This site on an ArsR family transcriptional regulator presents a mixed chemical problem. Nonpolar side chains lie beside acidic and basic ones, and a serine-glycine loop offers backbone groups, so a binder must cover hydrophobic surface while satisfying the polar atoms around it.

Target sequence: MNFKELTRNDMRLAMLRSIQDDGYALNESVLQSVLKLYGHNVSRDQVRTQIRWLEEQGLVSVEDVSGILVAKLTGRGVDVANGSAVVDGVKRPRPRG

Starting antibody Fv: VH: QVQLVQSGAEVKKPGASVKVSCKAFGYTFTLYYIHWVRQAPGQGLEWVGWIDPEDGDTRYAQKFQGRVTMTRDTSISTAYMELSRLRSDDTAVYYCARHDLINQIYGFDYWGQGTMVTVSS VL: DIQMTQSPSSVSASVGDRVTIACQASQSIKDSLNWYQQRPGKAPQLLIYKATNLYSGVPSRFSGSGSGTDFTLTINSLQPEDFATYYCQQTHYYSNTFGGGTKLEIK

Predicted complex (target, then binder):
């Protein structure tokens, strides 16, 4: 697995955990800002692409509100964020504790 | 308390430009999109566009594409809308409004008081 | 763009009446519909979001229903402060489209 794939997989986990930690829904603007704080300096288009990828995997549901994406964590998304399920393309979290 | 305070009324001639300001109070300015909506005298509401104050990204209604520019200054929590090449049918009250995408409301929960722009020759 | 047709354009009613206002989208907007009240000389105020949800501080006599293309705002037991113009708004996709408005007048 190359650096680009490692970075992407880590970012996807960070997205899921950030949505979980912030009331199970975040819009694309807040997600971009949070990812930047965690060292993922990505464009808005890259964030939108990853939101759609997570939706395709059933990890989030997405609403398009005035052209603004809002990602909402699904039950499966919670399981992946916690490490109770595994999805290829998302980094496995370390156990908390 | 959350409040949006707009600049005062403007009278302009056709062909001129106008820049309306919208200062935000009582919340973190960069977390909420700002929309601009106008209302001609006796008419309904017409969406002009939005700005994301975090990065300055914008979206304009097709009707205004090429004539409107939305900007912000995060240091003073202020959004701006500039409309150029004014014509008499741009006479309207211009509102700024906050779009709540944080609390899963998805509506425009706070509005400025409106700025009357009159375009007359 | 999605067109929003609001009806009626005006309605006369008395205090205590039940009033129903309709909004129709030209294509499905799922539940992405908001309702606003605008009193004369004032900015609009949010009443209902996502078709059915009452915004904080809005009296329970207001309710919203519908999904897809057909939506309704209902005011039960009309009060003097409810005489205003009401607008629906769709937020599906990147554009925003308001209905033409319904003016509610005292009979």
């Amino acid at each position: 697995m190359n650096f680009k794939e490692l970075t992407r997989n880590d970012m996807r986990l960070a997205m899921l955990r950030s949505i979980q930690d912030d009331g199970y829904a975040l819009n694309e603007s807040v997600l971009q800002s949070v990812l930047k704080l965690y060292g993922h300096n990505v464009s808005r288009d890259q964030v939108r692409t990853q939101i759609r990828w997570l939706e395709e995997q059933g990890l989030v549901s997405v609403e398009d509100v005035s052209g603004i994406l809002v990602a909402k964590l699904t039950g499966r998304g919670v399981d992946v964020a916690n490490g109770s399920a595994v999805v290829d393309g998302v980094k496995r979290p370390r156990p908390r504790g | 308390q959350v409040q949006l305070v707009q600049s005062g009324a403007e009278v302009k001639k056709p062909g001129a430009s106008v820049k309306v300001s919208c200062k935000a109070f009582g919340y973190t300015f960069t977390l909420y999109y700002i929309h601009w909506v106008r209302q001609a005298p006796g008419q309904g509401l017409e969406w002009v566009g939005w700005i994301d104050p975090e990065d300055g990204d914008t979206r304009y209604a097709q009707k205004f594409q090429g004539r409107v520019t939305m900007t912000r200054d995060t240091s003073i929590s202020t959004a701006y809308m500039e409309l150029s090449r004014l014509r008499s049918d741009d006479t309207a009250v211009y509102y700024c409004a906050r779009h709540d995408l944080i609390n899963q409301i998805y509506g425009f929960d706070y509005w400025g008081q409106g700025t009357m722009v009159t375009v007359s020759s | 763009d999605i067109q929003m047709t609001q009806s009626p354009s005006s309605v006369s009613a008395s205090v205590g009446d039940r009033v129903t206002i309709a909004c129709q989208a030209s294509q499905s907007i799922k539940d992405s519909l908001n309702w606003y009240q605008q009193r004369p000389g004032k900015a609009p105020q949010l009443l209902i979001y996502k078709a059915t949800n009452l915004y904080s501080g809005v009296p329970s006599r207001f309710s919203g229903s519908g999904s897809g293309t057909d939506f309704t705002l209902t005011i039960n037991s009309l009060q003097p402060e409810d005489f205003a113009t009401y607008y629906c708004q769709q937020t599906h996709y990147y554009s925003n489209t308001f209905g033409g408005g319904t003016k509610l007048e005292i009979k």

All structures and binding outcomes here are computed predictions, not measurements. Numbering is sequential along each chain, and binder residues are marked heavy or light. Each candidate is built on and compared with the reference, the best design up to that point.

## Candidate 1: heavy Y106K

Heavy Y106, in CDR-H3, hydrogen-bonds to target E63 and rests against E63, V65 and V70. In predicted binding, the lysine variant falls far short of the reference. It yields no reliable pose. Lysine could complement E63 in charge, but probably cannot replace the ring's broad packing surface.

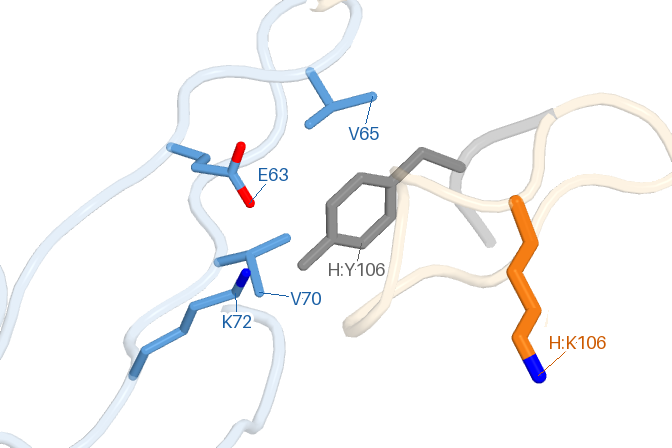
Heavy Y106K is laid onto the reference pose, with the old side chain gray, the new one orange, and target E63, V65, V70 and K72 blue. Here and below, any dashes link polar atoms that lie close in one sampled model; the text counts only contacts that most of the models share.

## Candidate 2: heavy D52S

Heavy D52, in CDR-H2, hydrogen-bonds to target S29 and forms a salt bridge with R44. With serine in its place, predicted affinity holds, and the reference stays. Serine hydrogen-bonds to both residues, which may compensate for the lost charge.

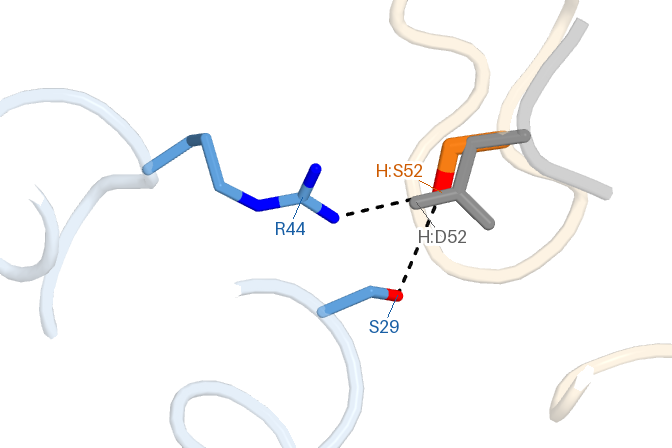
Heavy D52S is shown with target S29 and R44.

## Candidate 3: heavy Y106N

Asparagine replaces the heavy Y106 ring that lies against target E63, V65 and V70. Modelled binding deteriorates sharply, and no dependable pose emerges. Together with the lysine result, this suggests that polar groups alone cannot stand in for the ring.

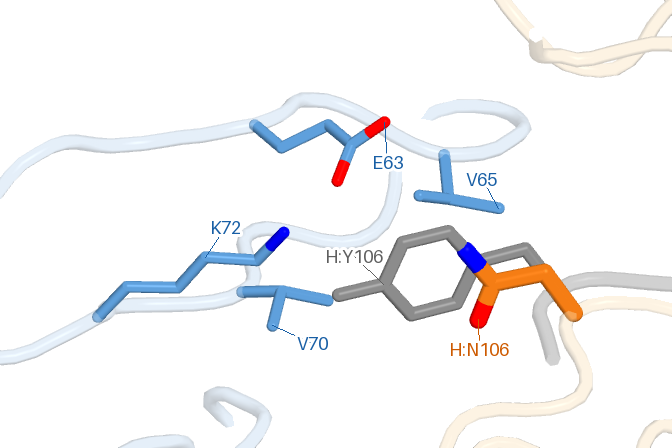
Heavy Y106N is shown with target E63, V65, V70 and K72.

## Candidate 4: light K50D

Light K50, in CDR-L2, forms a salt bridge with target E63 but also sits near the positive K72. The aspartate variant is predicted to underperform the reference by a wide margin. Its placement is uncertain, but reversing the charge probably turns attraction to E63 into repulsion, outweighing any benefit near K72.

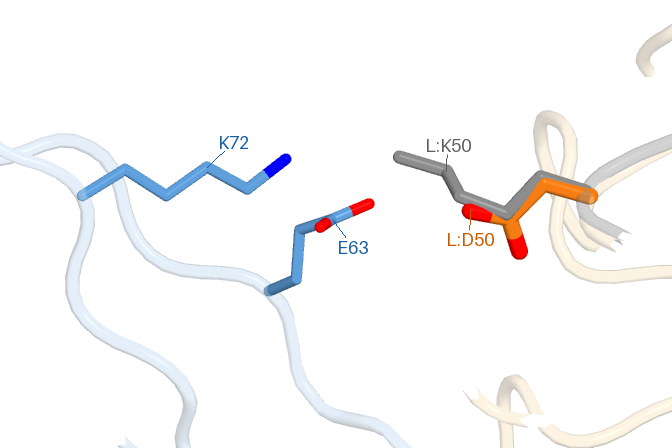
Light K50D is laid onto the reference pose beside target E63 and K72.

## Candidate 5: light Y93G

Light Y93, in CDR-L3, makes backbone-to-backbone hydrogen bonds with target S66 and G67. When glycine takes its place, predicted affinity rises greatly, and this candidate becomes the reference. The backbone pairing now extends to target D64. Glycine's conformational freedom probably lets the loop fit the target's main chain more closely.

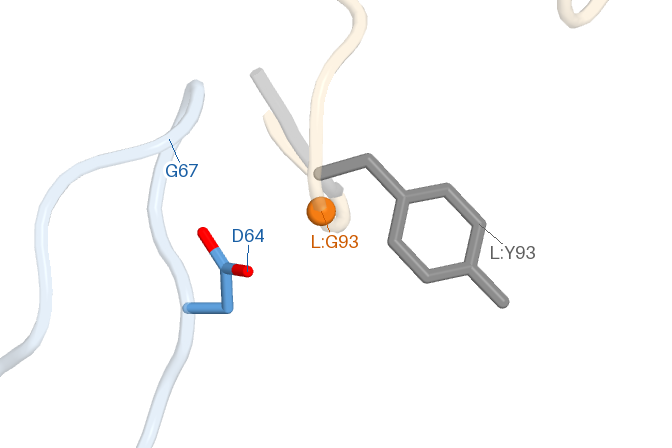
Light Y93G is shown with target D64 and G67.

## Candidate 6: heavy Q104I

Heavy Q104, in CDR-H3, rests against target A25. With isoleucine, computed binding deteriorates greatly. The new side chain contacts target V65 and I68 instead. The heavy L101 backbone gains a hydrogen bond to target N27, while heavy E54 loses its bond to target S33. These shifts suggest a rearrangement that costs more than the new hydrophobic contact returns.

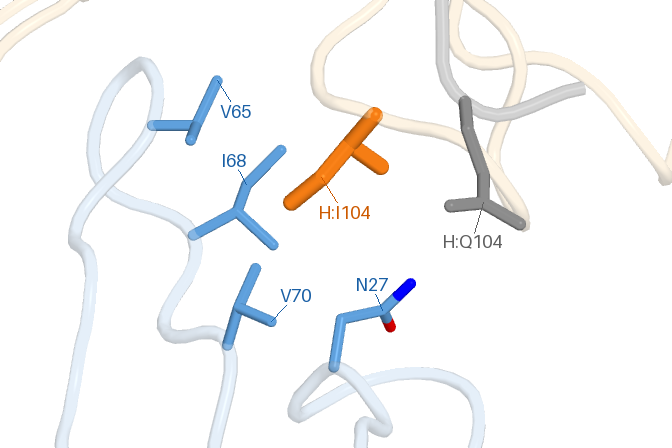
Heavy Q104I is shown with target N27, V65, I68 and V70, the old binder laid onto the new pose.

## Candidate 7: heavy Y33R

Heavy Y33, in CDR-H1, lies against target S29 and I68 and hydrogen-bonds to R44. The arginine variant's predicted binding is far below that of the reference. It cannot be placed with confidence. A likely cause is the loss of ring packing combined with a new positive charge beside R44.

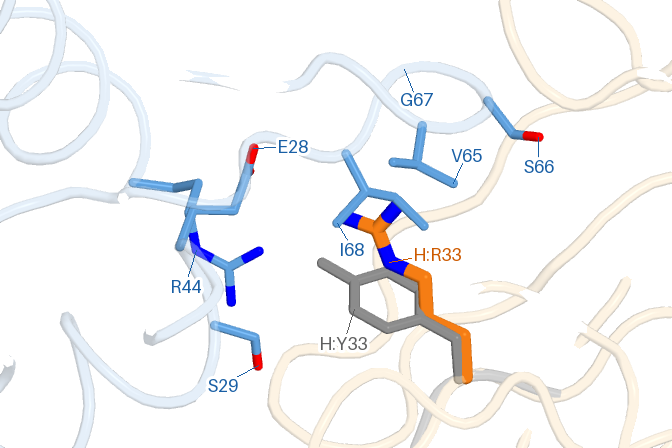
Heavy Y33R is laid onto the reference pose among target residues including S29, R44 and I68.

## Candidate 8: light T91V

Light T91, in CDR-L3, hydrogen-bonds through its backbone to that of target S66. On substitution with valine, expected affinity holds, and the reference is unchanged. The similarly shaped valine keeps the bond and adds contact with target V65, a gain perhaps offset as heavy L101 loses its packing against target N27.

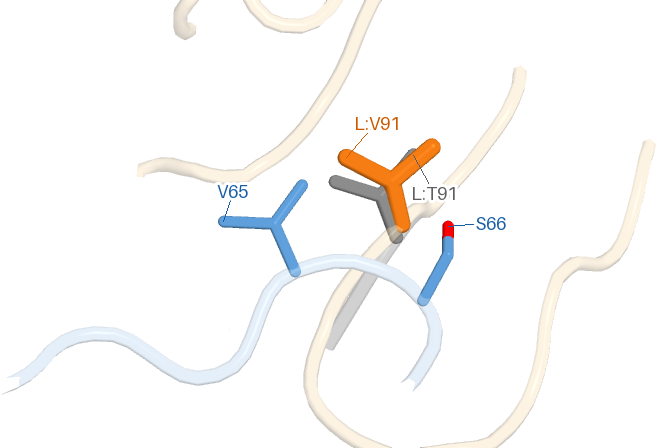
Light T91V is shown with target V65 and S66.

## Candidate 9: heavy L31H

Heavy L31, in CDR-H1, only grazes target V30. With histidine, modelled binding deteriorates relative to the reference. Histidine makes no persistent target contact. The marginal nonpolar touch may be useful, though it explains the decline only weakly.

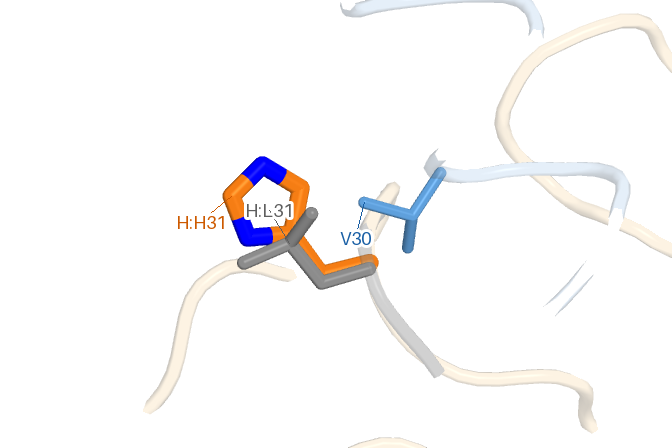
Heavy L31H is shown with target V30.

## Candidate 10: heavy L101Y

Heavy L101, in CDR-H3, nestles against target N27, V65 and I68. The tyrosine variant is predicted to bind far less well than the reference. No trustworthy pose results, plausibly because the larger, rigid ring does not fit the space that leucine fills.

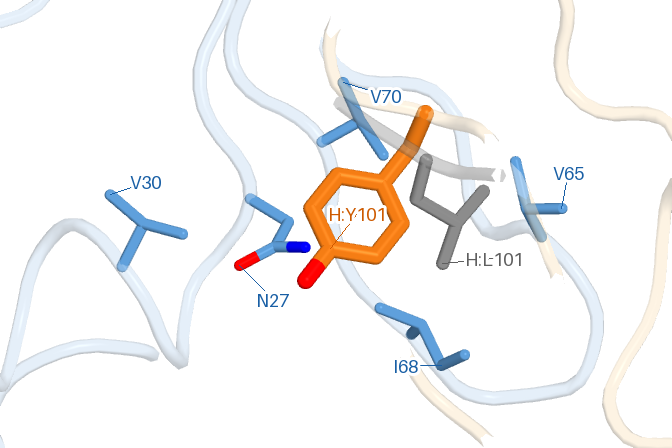
Heavy L101Y is shown with target N27, V30, V65, I68 and V70.

## Candidate 11: light T91P

Proline replaces light T91, whose backbone pairs with target S66. With this substitution, predicted affinity falls. Like valine, proline keeps the bond and reaches target V65, so these contacts do not explain the difference. Its ring may constrain the loop unfavorably.

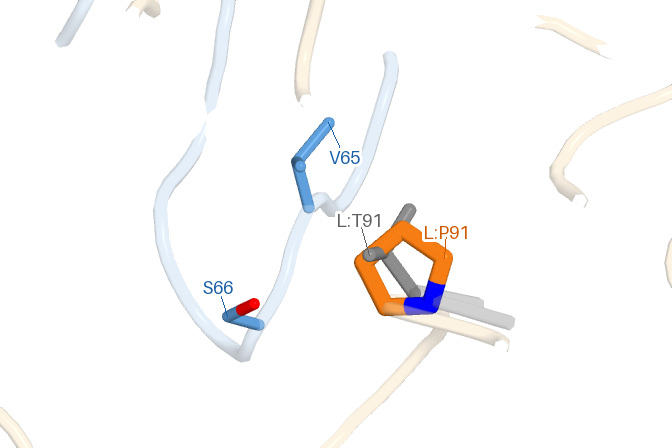
Light T91P is shown with target V65 and S66.

## Candidate 12: heavy Y33V

Valine replaces heavy Y33, which spans target S29, R44 and I68. Computed binding weakens against the reference. Valine retains only the I68 contact, and heavy Y106 loses its hydrogen bond to target E63. Heavy D52 and D57 now press against target R44, with D57 adding a salt bridge, but this apparently does not make up for tyrosine's reach.

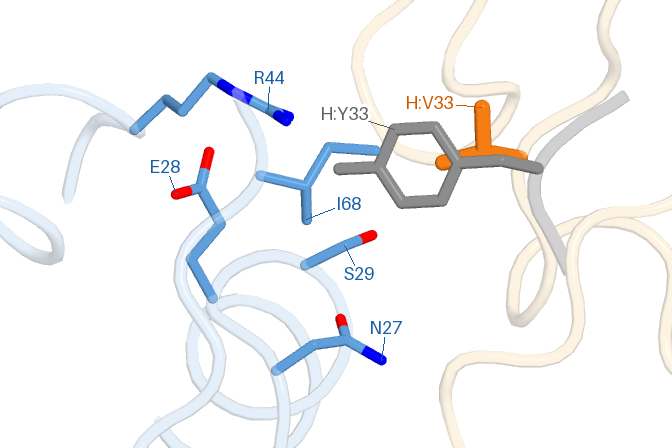
Heavy Y33V is shown with target N27, E28, S29, R44 and I68.

## Candidate 13: light Y94S

In the reference, light Y94 of CDR-L3 only brushes target S66 and G67. The serine variant outperforms the reference in predicted binding and replaces it. Serine lightly touches the same residues and also D64. The contacts reveal little, but shedding an underused ring may help the loop settle.

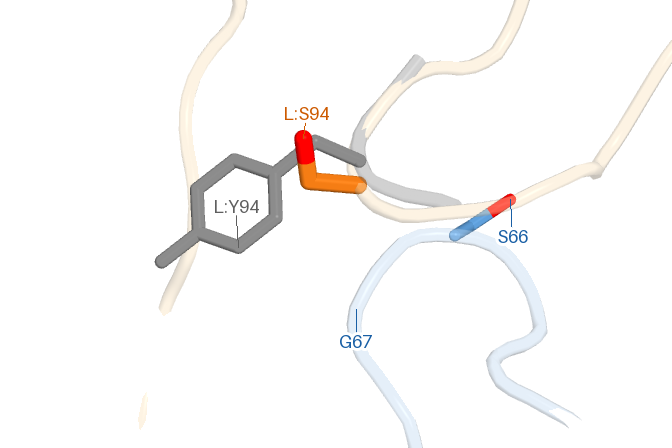
Light Y94S is shown with target S66 and G67.

## Candidate 14: heavy E54N

Heavy E54, in CDR-H2, hydrogen-bonds to target S33. When asparagine is introduced, modelled affinity holds, and the substitution is not kept. Asparagine bonds to S33 and to both the side chain and backbone of target S29. The added bonds may merely replace those to water.

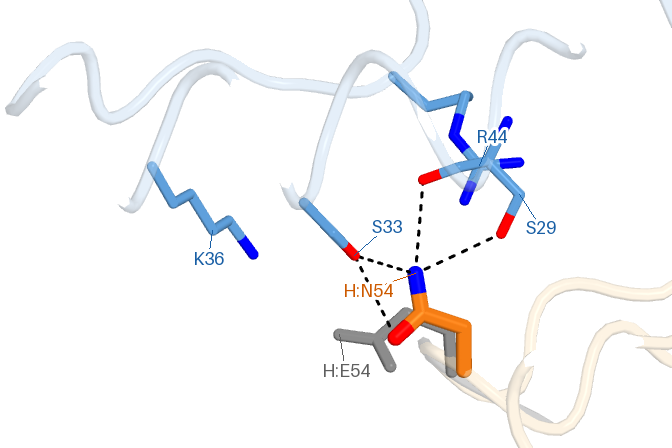
Heavy E54N is shown with target S29, S33, K36 and R44.

## Candidate 15: heavy H99L

Heavy H99, in CDR-H3, makes only glancing contact with target V65 and I68. With leucine, predicted binding improves, and this candidate becomes the reference. Leucine sits against V65, and heavy L101 gains contact with target V70. An aliphatic side chain probably suits this hydrophobic patch better than the polar imidazole does.

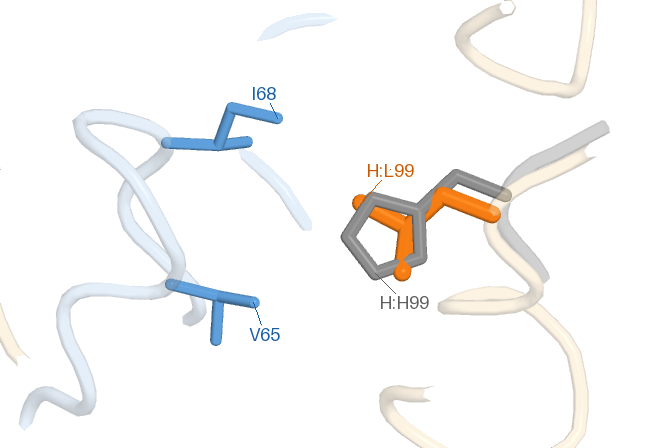
Heavy H99L is shown with target V65 and I68.

## Candidate 16: heavy E54N

In the current reference, heavy E54 only skims target S29 and S33. The asparagine variant's computed binding parallels the reference, which is retained. Hydrogen bonds to S33 and to the S29 side chain and backbone form again, suggesting that polar contacts here bring little net gain in either background.

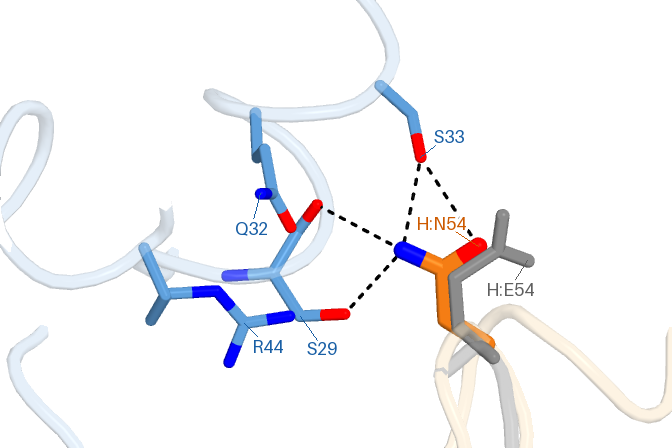
Heavy E54N is shown with target S29, Q32, S33 and R44.

## Candidate 17: heavy Y33S

Heavy Y33 still lies against target S29 and I68 and bonds to R44. With serine in its place, predicted affinity falls. Serine scarcely reaches I68, while heavy R59 and Q104 lose their packing against target G67 and A25, respectively. Heavy D52 and D57 close on R44 as they do with valine, but a short side chain again seems unable to do tyrosine's job.

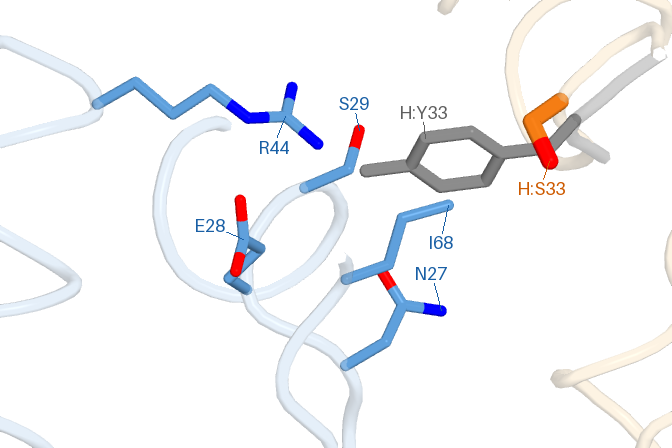
Heavy Y33S is shown with target N27, E28, S29, R44 and I68.

## Candidate 18: heavy D52I

Isoleucine replaces heavy D52, the polar partner of target S29 and R44. Modelled binding deteriorates steeply. Isoleucine leans on R44 but supplies neither the hydrogen bond nor the salt bridge. Heavy Y33 trades its bond to R44 for bonding and packing with target N27, and heavy R59 loses its packing against target G67. Since serine is tolerated, this position probably needs a small hydrogen-bonding group more than a charge.

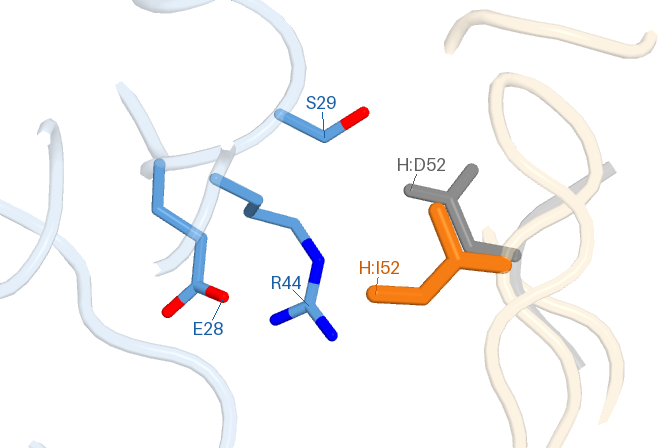
Heavy D52I is shown with target E28, S29 and R44.

## Final design and target preferences

The best design carries light Y93G + light Y94S + heavy H99L. It is predicted to bind far better than the start, with a confidently modelled interface.

Final sequence: VH: QVQLVQSGAEVKKPGASVKVSCKAFGYTFTLYYIHWVRQAPGQGLEWVGWIDPEDGDTRYAQKFQGRVTMTRDTSISTAYMELSRLRSDDTAVYYCARLDLINQIYGFDYWGQGTMVTVSS VL: DIQMTQSPSSVSASVGDRVTIACQASQSIKDSLNWYQQRPGKAPQLLIYKATNLYSGVPSRFSGSGSGTDFTLTINSLQPEDFATYYCQQTHGSSNTFGGGTKLEIK

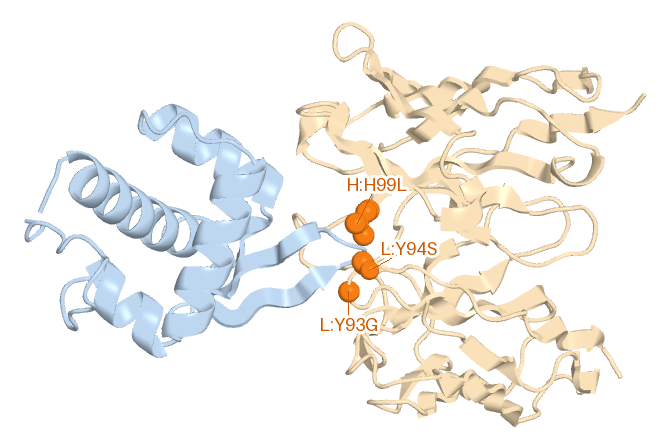
The final complex shows the target in pale blue and the binder in pale orange, with side chains that differ from the start as orange spheres.

The predictions favor well-fitted hydrophobic cover over target V65, I68 and V70, supplied by leucines at heavy 99 and 101 and tyrosine at heavy 106. Around target S29 and R44, they favor tyrosine at heavy 33 and a small hydrogen-bonding residue at heavy 52, with heavy D55 adding a salt bridge. Target E63 is better served by the positive light K50 than by an acid.

Along target D64, S66 and G67, the predictions favor backbone pairing with CDR-L3, using glycine at light 93, serine beside it at 94, and threonine or valine at 91. Heavy W50 and light N96 also hydrogen-bond to S66, although no candidate tests them.

The predictions disfavor like charges introduced beside target R44 or E63, loss of the ring at heavy 33 or 106, and extra bulk at heavy 101. They also weigh against isoleucine at heavy 52 or 104, histidine at heavy 31 and proline at light 91. Extra contacts alone, as at heavy 54, do not ensure better predicted binding.